# Designing a nanobody against a bacterial prophage protein

A methionine stands out in one loop of the target, a bacterial prophage protein, its flexible, oily side chain flanked by small polar residues. Nearby lie a second loop bearing a histidine, several strands and a helix.

Target sequence: MNHISPKPSKSITGIMCTTFGHKYKVTRKVTNHINEYKCSHCGKEVTDNMSGKLEVLTYKIKKVNSTLSVYFQKRSSRVTRQSA

Starting nanobody: QVQLVETGGGLVQTGGSLRLSCKASGRTVSTYPLGWFRQAPGKERDFVAKITVDYGIPTYADSVKGRFTISRDNASNMVYLLMNNLKPEDTAVYYCAAWGPAKSIEEALNPKYYWGQGTQVTVSS

Predicted starting complex, target first:
């Protein structure tokens, strides 16, 4: 089998994630059911959106999540038991 | 609208293993994040694990991380909780849960859950 060039629109890392899927790990717990994640292979950042799906973690969304995290902790009498 | 039925609970000795199953059914269940909570006698219902709709990303409570594994089979709308190295403090009624999209910050702070009826897990010392 001969070598072929990757498609111009994808890097090698991007091809691997597209083919085998991303390996996301939690980077910040925002609420009991909203987290931020980062792919350990390609570094893509995503978050749980309000529709229950993952979407790209933009700067705007990161600011919203930071505000939500503060409100969540202030409303909880158990601020030290986020997962408990 | 969404129905959840848990199976697989039982009595097991310390260090043992169990696998819980949850069958989810309903019009939009395939779009809902799913998870497990547990409630020991006299205590509040506590988070155990969740799994995302997209990519099946697991999140665990610190007390079970490394011992429990959540998984999801989208074809059958099943979610599983494999519990290894069980301890007496894991004794509880385990509930499967689903929660729909939040439409506001208030709903994100106070999510509405759909619950199963629960399955008892008892870990003897």

All structures and binding outcomes here are computed by a model, and none is measured in an experiment. Residues are numbered sequentially along each chain, not by an antibody scheme. Each variant carries mutations in the binder and is compared with the parent sequence, the best design up to that point. CDR1, CDR2 and CDR3 are the nanobody's variable loops.

Variant 1. Gly100→Pro/Ala108→Leu changes two CDR3 residues whose original contacts are unknown, because the starting design cannot be placed reliably on the target. Predicted affinity increases, and both mutations enter the parent sequence. Leu108 packs against target His33, Ile34 and Met50, while Pro100 only grazes His33. Leucine may fill a hydrophobic patch and proline may stiffen the loop, but their contributions cannot be separated here.

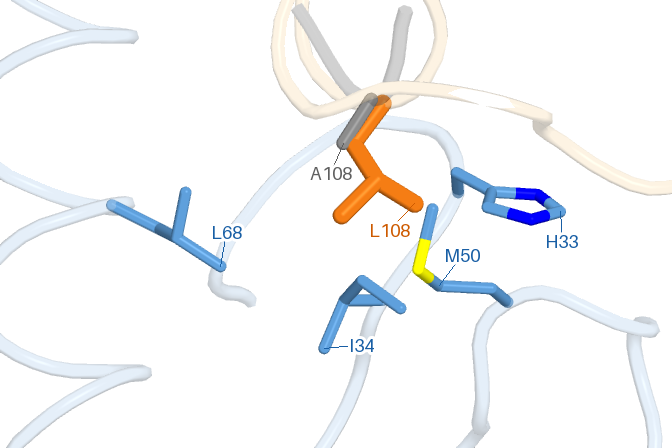
Ala108→Leu, with the old side chain in gray, the new one in orange, and target His33, Ile34, Met50 and Leu68 in blue. Each close-up shows one of several predicted models, with close polar atoms joined by dashes; the discussion ignores those that don't recur across predictions.

Variant 2. Asp54→Phe replaces a CDR2 residue that rests against target Leu54 and hydrogen-bonds to its backbone. The variant is predicted to bind far more weakly, and no dependable binding mode emerges. The phenyl ring is much bulkier than aspartate and cannot make that hydrogen bond, so either difference could be responsible.

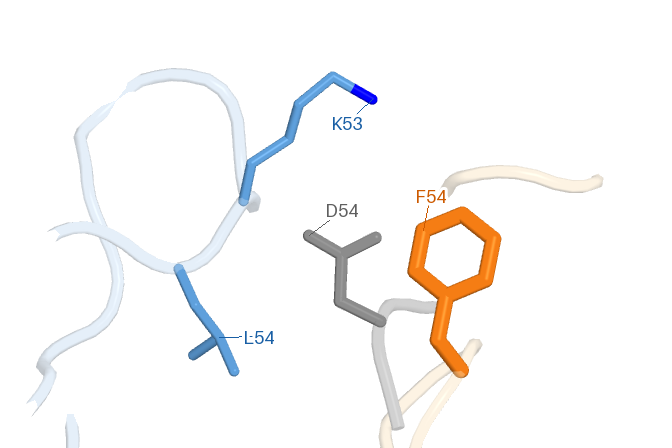
Binder mutation Asp54→Phe beside target Lys53 and Leu54.

Variant 3. Thr59→Asn/Leu109→Lys alters two loops. In CDR2, Thr59 lies against target Val26 and Lys29 and hydrogen-bonds to Asn35; in CDR3, Leu109 meets Tyr71, Phe72 and Arg75 of the target helix. Predicted affinity is lower. Asn59 keeps threonine's contacts, whereas Lys109 packs only against Tyr71, its backbone bonding to Arg75. Binder Asn110 gains a hydrogen bond to that arginine, but binder Glu106 loses its salt bridge to it. A charge placed on a largely hydrophobic helix face is the likelier culprit.

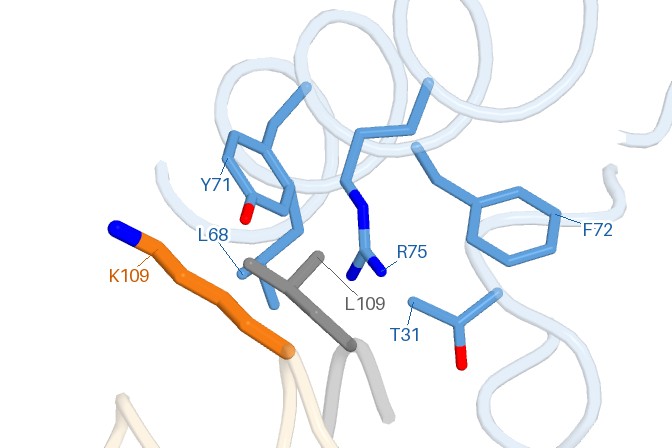
Leu109→Lys with target Thr31, Leu68, Tyr71, Phe72 and Arg75.

Variant 4. Pro111→Asp/Tyr113→Thr exchanges CDR3 residues that lightly brush target His33 and Asn32, respectively. The pair is expected to reduce affinity sharply, and the binder's placement becomes uncertain. Such faint contacts do not explain the loss, although removing a proline and an aromatic ring could change how CDR3 folds.

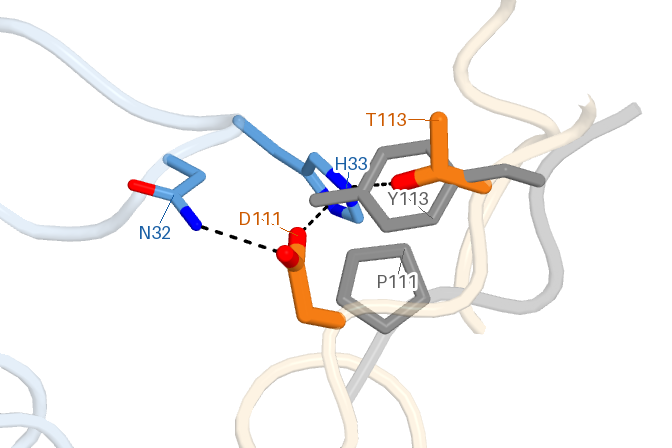
Pro111→Asp/Tyr113→Thr near target Asn32 and His33.

Variant 5. Pro33→Asn/Tyr113→Arg replaces the CDR1 proline that sits against target Gly52, along with the tyrosine that skims target Asn32. Predicted affinity decreases greatly, with no trustworthy complex to inspect. Glycine has no side chain, so a proline ring can lie close to its backbone. Losing that fit may matter, but so may losing Tyr113, as in variant 4.

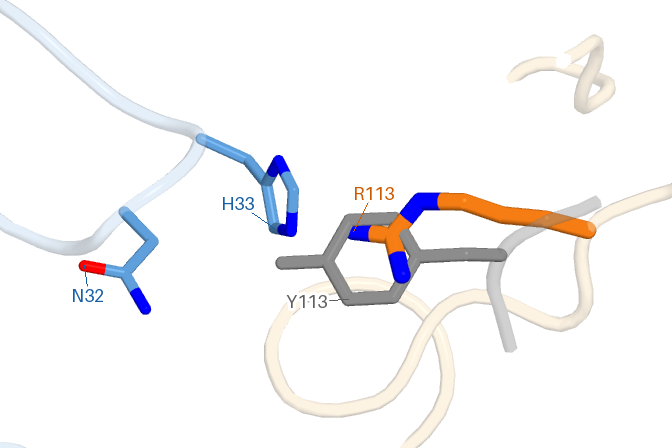
Tyr113→Arg near target Asn32 and His33.

Variant 6. Pro58→Leu affects a CDR2 residue in marginal contact with target Val26. This variant is predicted to bind worse. Leu58 finds no lasting partner, and contacts shift as far away as CDR3: target Leu68 meets binder Leu109 instead of Ile105, and the salt bridge from binder Glu106 to target Arg75 disappears. Proline restricts backbone rotation, so its role here may be to shape CDR2 and orient the binder.

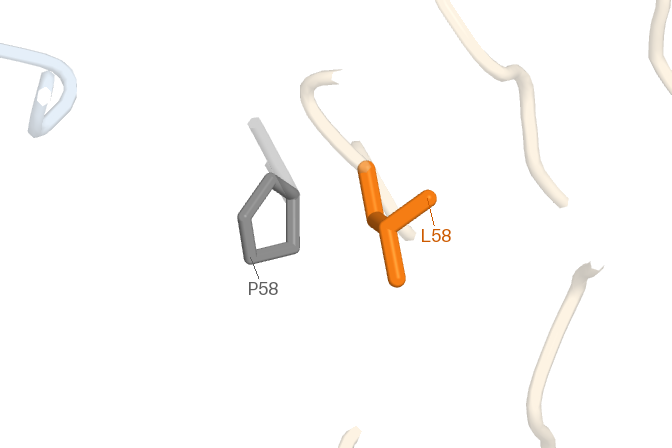
Pro58→Leu, with no target residue near enough to be drawn.

Variant 7. Asp54→Ala removes the carboxylate from the residue that touches target Leu54 and bonds to its backbone. Predicted affinity is essentially unchanged, and the parent sequence keeps aspartate. Ala54 makes only slight contact with Leu54. The hydrogen bond therefore seems dispensable, which points to bulk as the problem in variant 2.

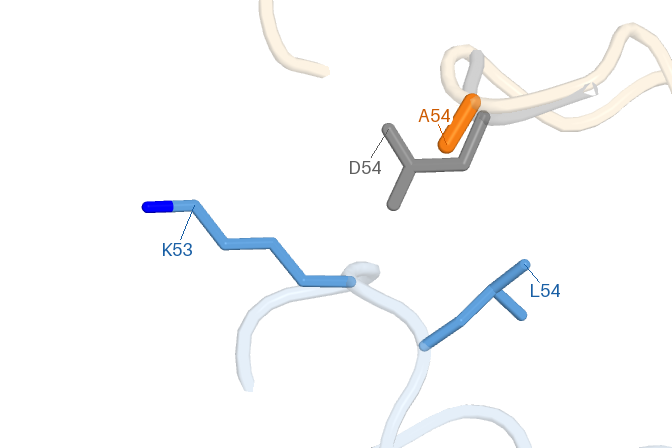
Binder mutation Asp54→Ala beside target Lys53 and Leu54.

Variant 8. Pro33→Gly/Asp54→Tyr changes the binder's partners for target Gly52 and Leu54, respectively. Predicted affinity is much lower, and the model settles on no convincing arrangement. Tyrosine plausibly crowds the site as phenylalanine may have, though glycine could also loosen CDR1.

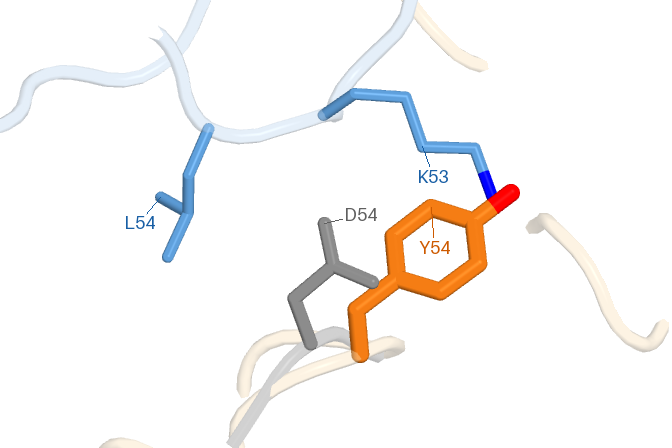
Asp54→Tyr beside target Lys53 and Leu54, with the variant overlaid on the pose of the parent sequence.

Variant 9. Ala102→Ile/Lys103→Tyr alters the part of CDR3 facing target Met50. Ala102 packs against the methionine and shares a backbone hydrogen bond with it, while Lys103 scarcely reaches it. The variant is predicted to bind more weakly. Ile102 keeps both interactions and adds target His33, but Tyr103 has no stable contact. Binder Asp54 loses its hydrogen bond and binder Glu106 its salt bridge, suggesting that the bulkier pair nudges the nanobody out of position.

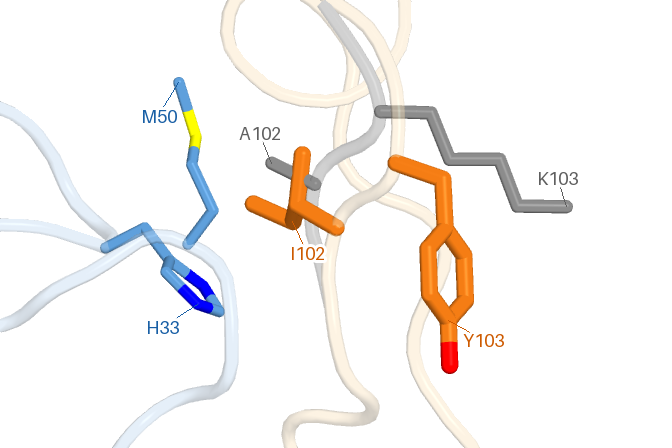
Ala102→Ile/Lys103→Tyr with target His33 and Met50.

Variant 10. Thr52→Asn/Asp54→Arg replaces a CDR2 threonine at the fringe of target Tyr37 and Asp48, together with the aspartate bonded to target Leu54. Predicted affinity decreases. Asn52 makes only glancing contacts, Arg54 holds none consistently, and CDR3 contacts rearrange as in variant 6. Although the two mutations are not separated, the result fits the idea that large side chains suit binder position 54 poorly.

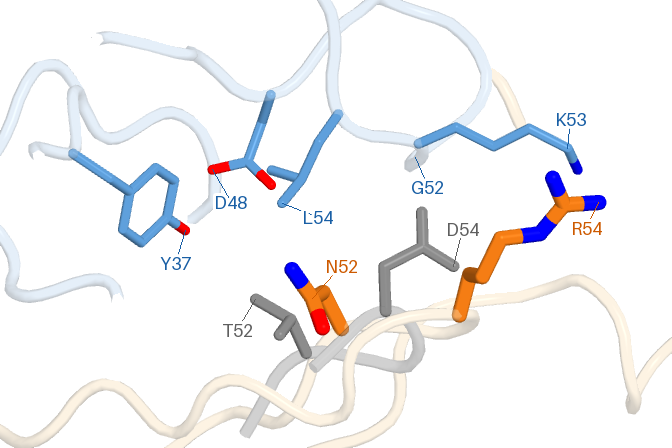
Thr52→Asn/Asp54→Arg among target Tyr37, Asp48, Gly52, Lys53 and Leu54.

Variant 11. Leu109→Phe changes the residue lying against target Tyr71, Phe72 and Arg75. The variant is predicted to bind far more tightly and becomes the parent sequence. Phe109 packs against target Thr31, Leu68, Phe72 and Arg75, and its backbone bonds to Asn32. Binder Leu108 gains backbone hydrogen bonds to target Thr31 and His33, and binder Pro111 settles onto Asn32. The broad, flat ring appears to bridge the helix and the loop, seating CDR3 more closely. Two salt bridges are given up along the way, from binder Lys50 and Asp62 to target Asp48 and Lys29, respectively.

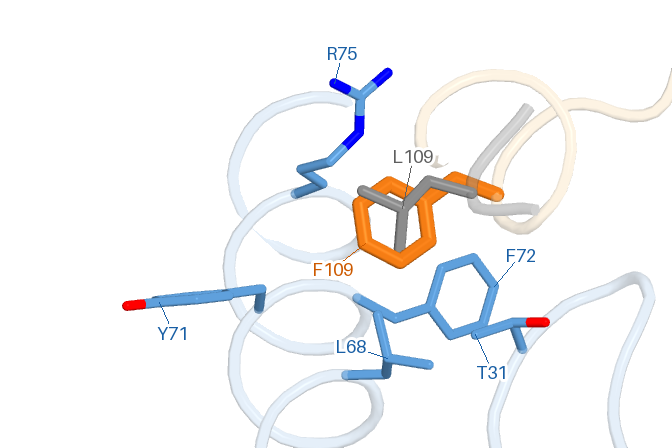
Leu109→Phe with target Thr31, Leu68, Tyr71, Phe72 and Arg75.

Variant 12. Ile57→Leu/Phe109→Gln swaps a CDR2 residue nestled against target Tyr24 and Tyr37, and the ring that spans the target's helix and loop. Together the mutations are expected to reduce affinity greatly, and no reliable complex remains. Polar glutamine is probably a poor match for the helix face, like lysine before it, but the altered branching at binder position 57 may contribute.

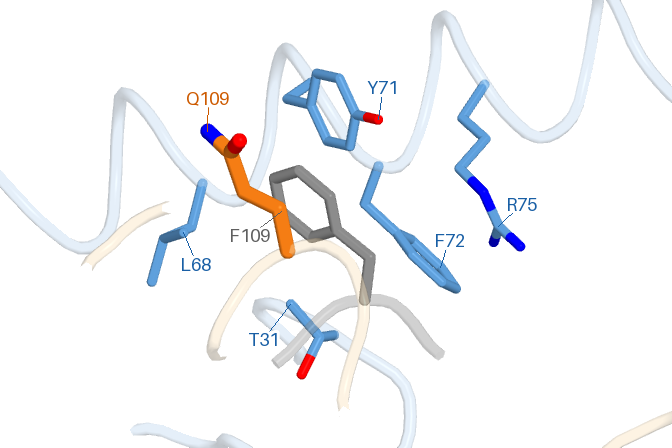
Phe109→Gln with target Thr31, Leu68, Tyr71, Phe72 and Arg75.

Variant 13. Pro111→Thr replaces the CDR3 proline that now rests on target Asn32 and His33. Predicted affinity is far lower. Thr111 hardly touches either residue, binder Leu108 loses its backbone bond with His33, and binder Tyr55 leaves target His22. This single mutation suggests that the proline both supplies a packing surface and holds the neighboring backbone in a shape suited to hydrogen bonding.

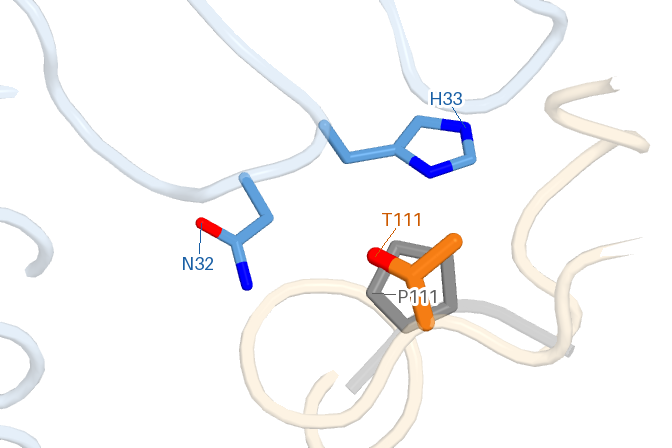
Pro111→Thr beside target Asn32 and His33.

Variant 14. Thr59→Arg/Ala102→Val enlarges the threonine that contacts target Val26, Lys29 and Asn35, and the alanine that now contacts target His33 and Met50. The variant is predicted to bind much worse. Val102 preserves alanine's interactions. Arg59 hydrogen-bonds to target Asn35 and the Thr31 backbone, but brings its positive charge close to Lys29. Binder Tyr60 and Leu108 lose their backbone bonds to target Lys29 and Thr31, respectively. Charge repulsion is a plausible cause, though a cost from valine cannot be excluded.

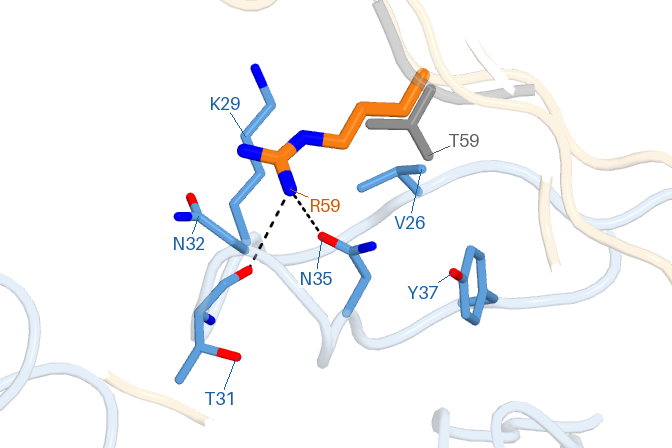
Thr59→Arg among target Val26, Lys29, Thr31, Asn32, Asn35 and Tyr37.

Variant 15. Ser104→Lys/Asn110→Gln lengthens two CDR3 side chains that just reach target Met50 and Arg75, respectively. Predicted affinity decreases steeply. The new residues touch the same partners just as lightly, so their own contacts offer no explanation. Elsewhere, binder Phe47 and Lys50 gain contacts, while binder Trp99, Ala102 and Glu106 lose their links to target Asn32, His33 and Arg75, hinting at a shift in CDR3.

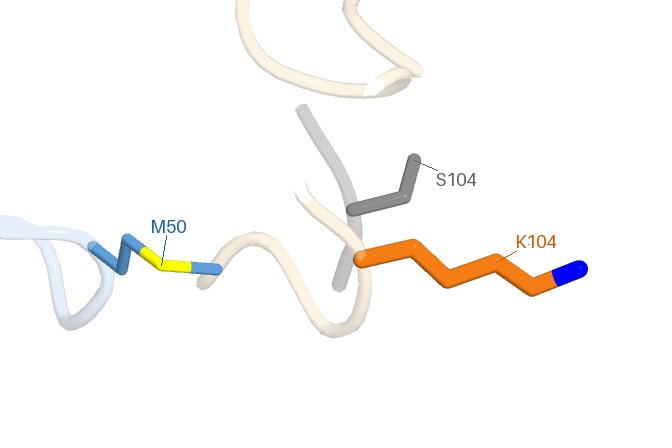
Ser104→Lys near target Met50.

Variant 16. Leu108→Asn changes the residue that packs against target His33, Ile34 and Met50 while its backbone bonds to Thr31 and His33. The mutation is expected to reduce affinity severely. Asn108 retains only a faint contact with Met50, and binder Trp99, Ala102 and Glu106 lose the same links as in variant 15. The salt bridges of binder Lys50 and Asp62 return without compensating. Because asparagine is close to leucine in shape but polar, hydrophobic packing probably holds this stretch of backbone against the target.

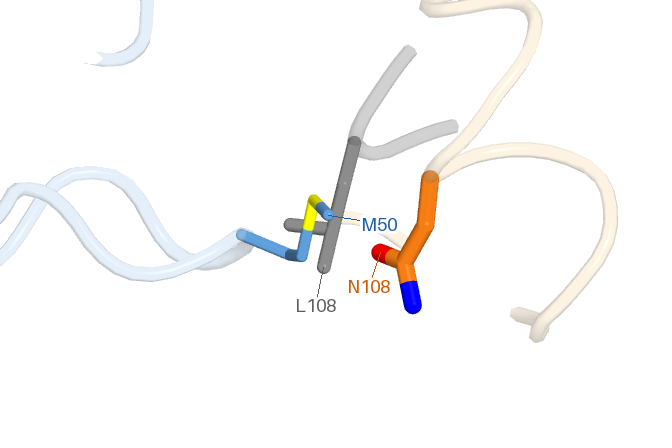
Leu108→Asn near target Met50, with the earlier binder overlaid on the variant's pose.

Variant 17. Lys50→Gln replaces a CDR2 residue that hydrogen-bonds to the backbone of target His33. The variant is predicted to bind far more weakly, and its position on the target cannot be assigned with confidence. Glutamine can also donate hydrogen bonds, so lysine's longer reach or positive charge is probably what counts.

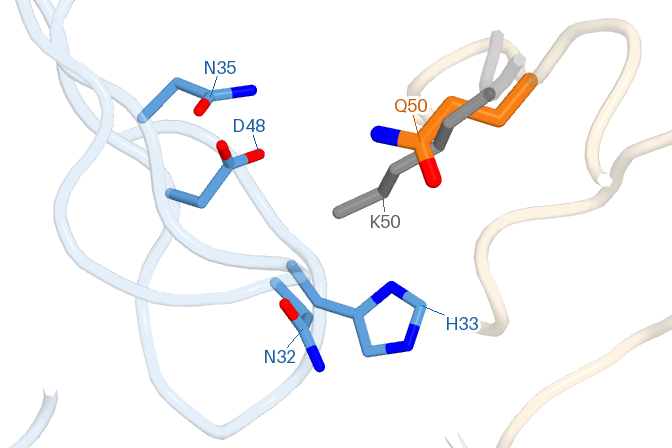
Lys50→Gln with target Asn32, His33, Asn35 and Asp48.

The best design overall is variant 11, which carries Gly100→Pro/Ala108→Leu/Leu109→Phe. Its predicted affinity is far higher than that of the starting nanobody, although its interface is modelled with only moderate confidence.

Final sequence: QVQLVETGGGLVQTGGSLRLSCKASGRTVSTYPLGWFRQAPGKERDFVAKITVDYGIPTYADSVKGRFTISRDNASNMVYLLMNNLKPEDTAVYYCAAWPPAKSIEELFNPKYYWGQGTQVTVSS

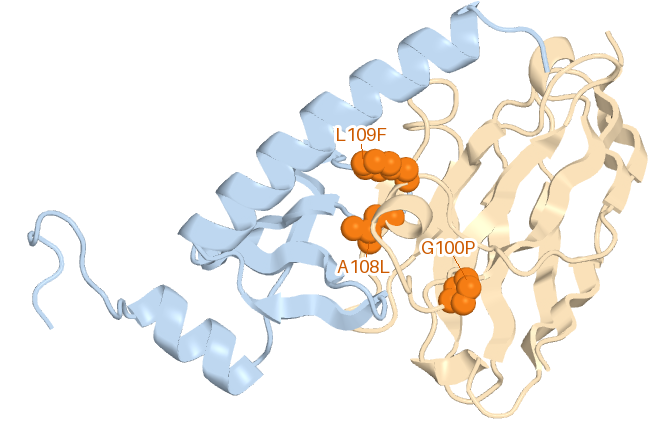
The final complex, with the target in pale blue, the binder in pale orange and the side chains from Gly100→Pro/Ala108→Leu/Leu109→Phe as orange spheres.

Against this target, the predictions favor a hydrophobic pair in CDR3: leucine at binder position 108 for target His33, Ile34 and Met50, and phenylalanine at 109 between target Thr31 and the helix. They also favor keeping binder Pro111 and Lys50 against the target's His33 loop, and binder Pro58 despite its slight contact. Binder Pro100 belongs to the best design but is never tested alone. Every variant that loses the salt bridge from binder Glu106 to target Arg75 has lower predicted affinity, though the bridge may simply mark a well-seated loop.

Along the target's strands, the modelled interface uses the packing of binder Tyr55 and Ile57 and a small, neutral hydrogen-bonding residue at 59. Position 54 accepts aspartate or alanine, and no variant with a larger residue at 102 improves on the parent sequence. The predictions argue against bulk at binder position 54 and a polar residue at 108. Less directly, because those mutations come in pairs, they also argue against a polar or charged residue at 109 and a positive charge at 59 beside target Lys29.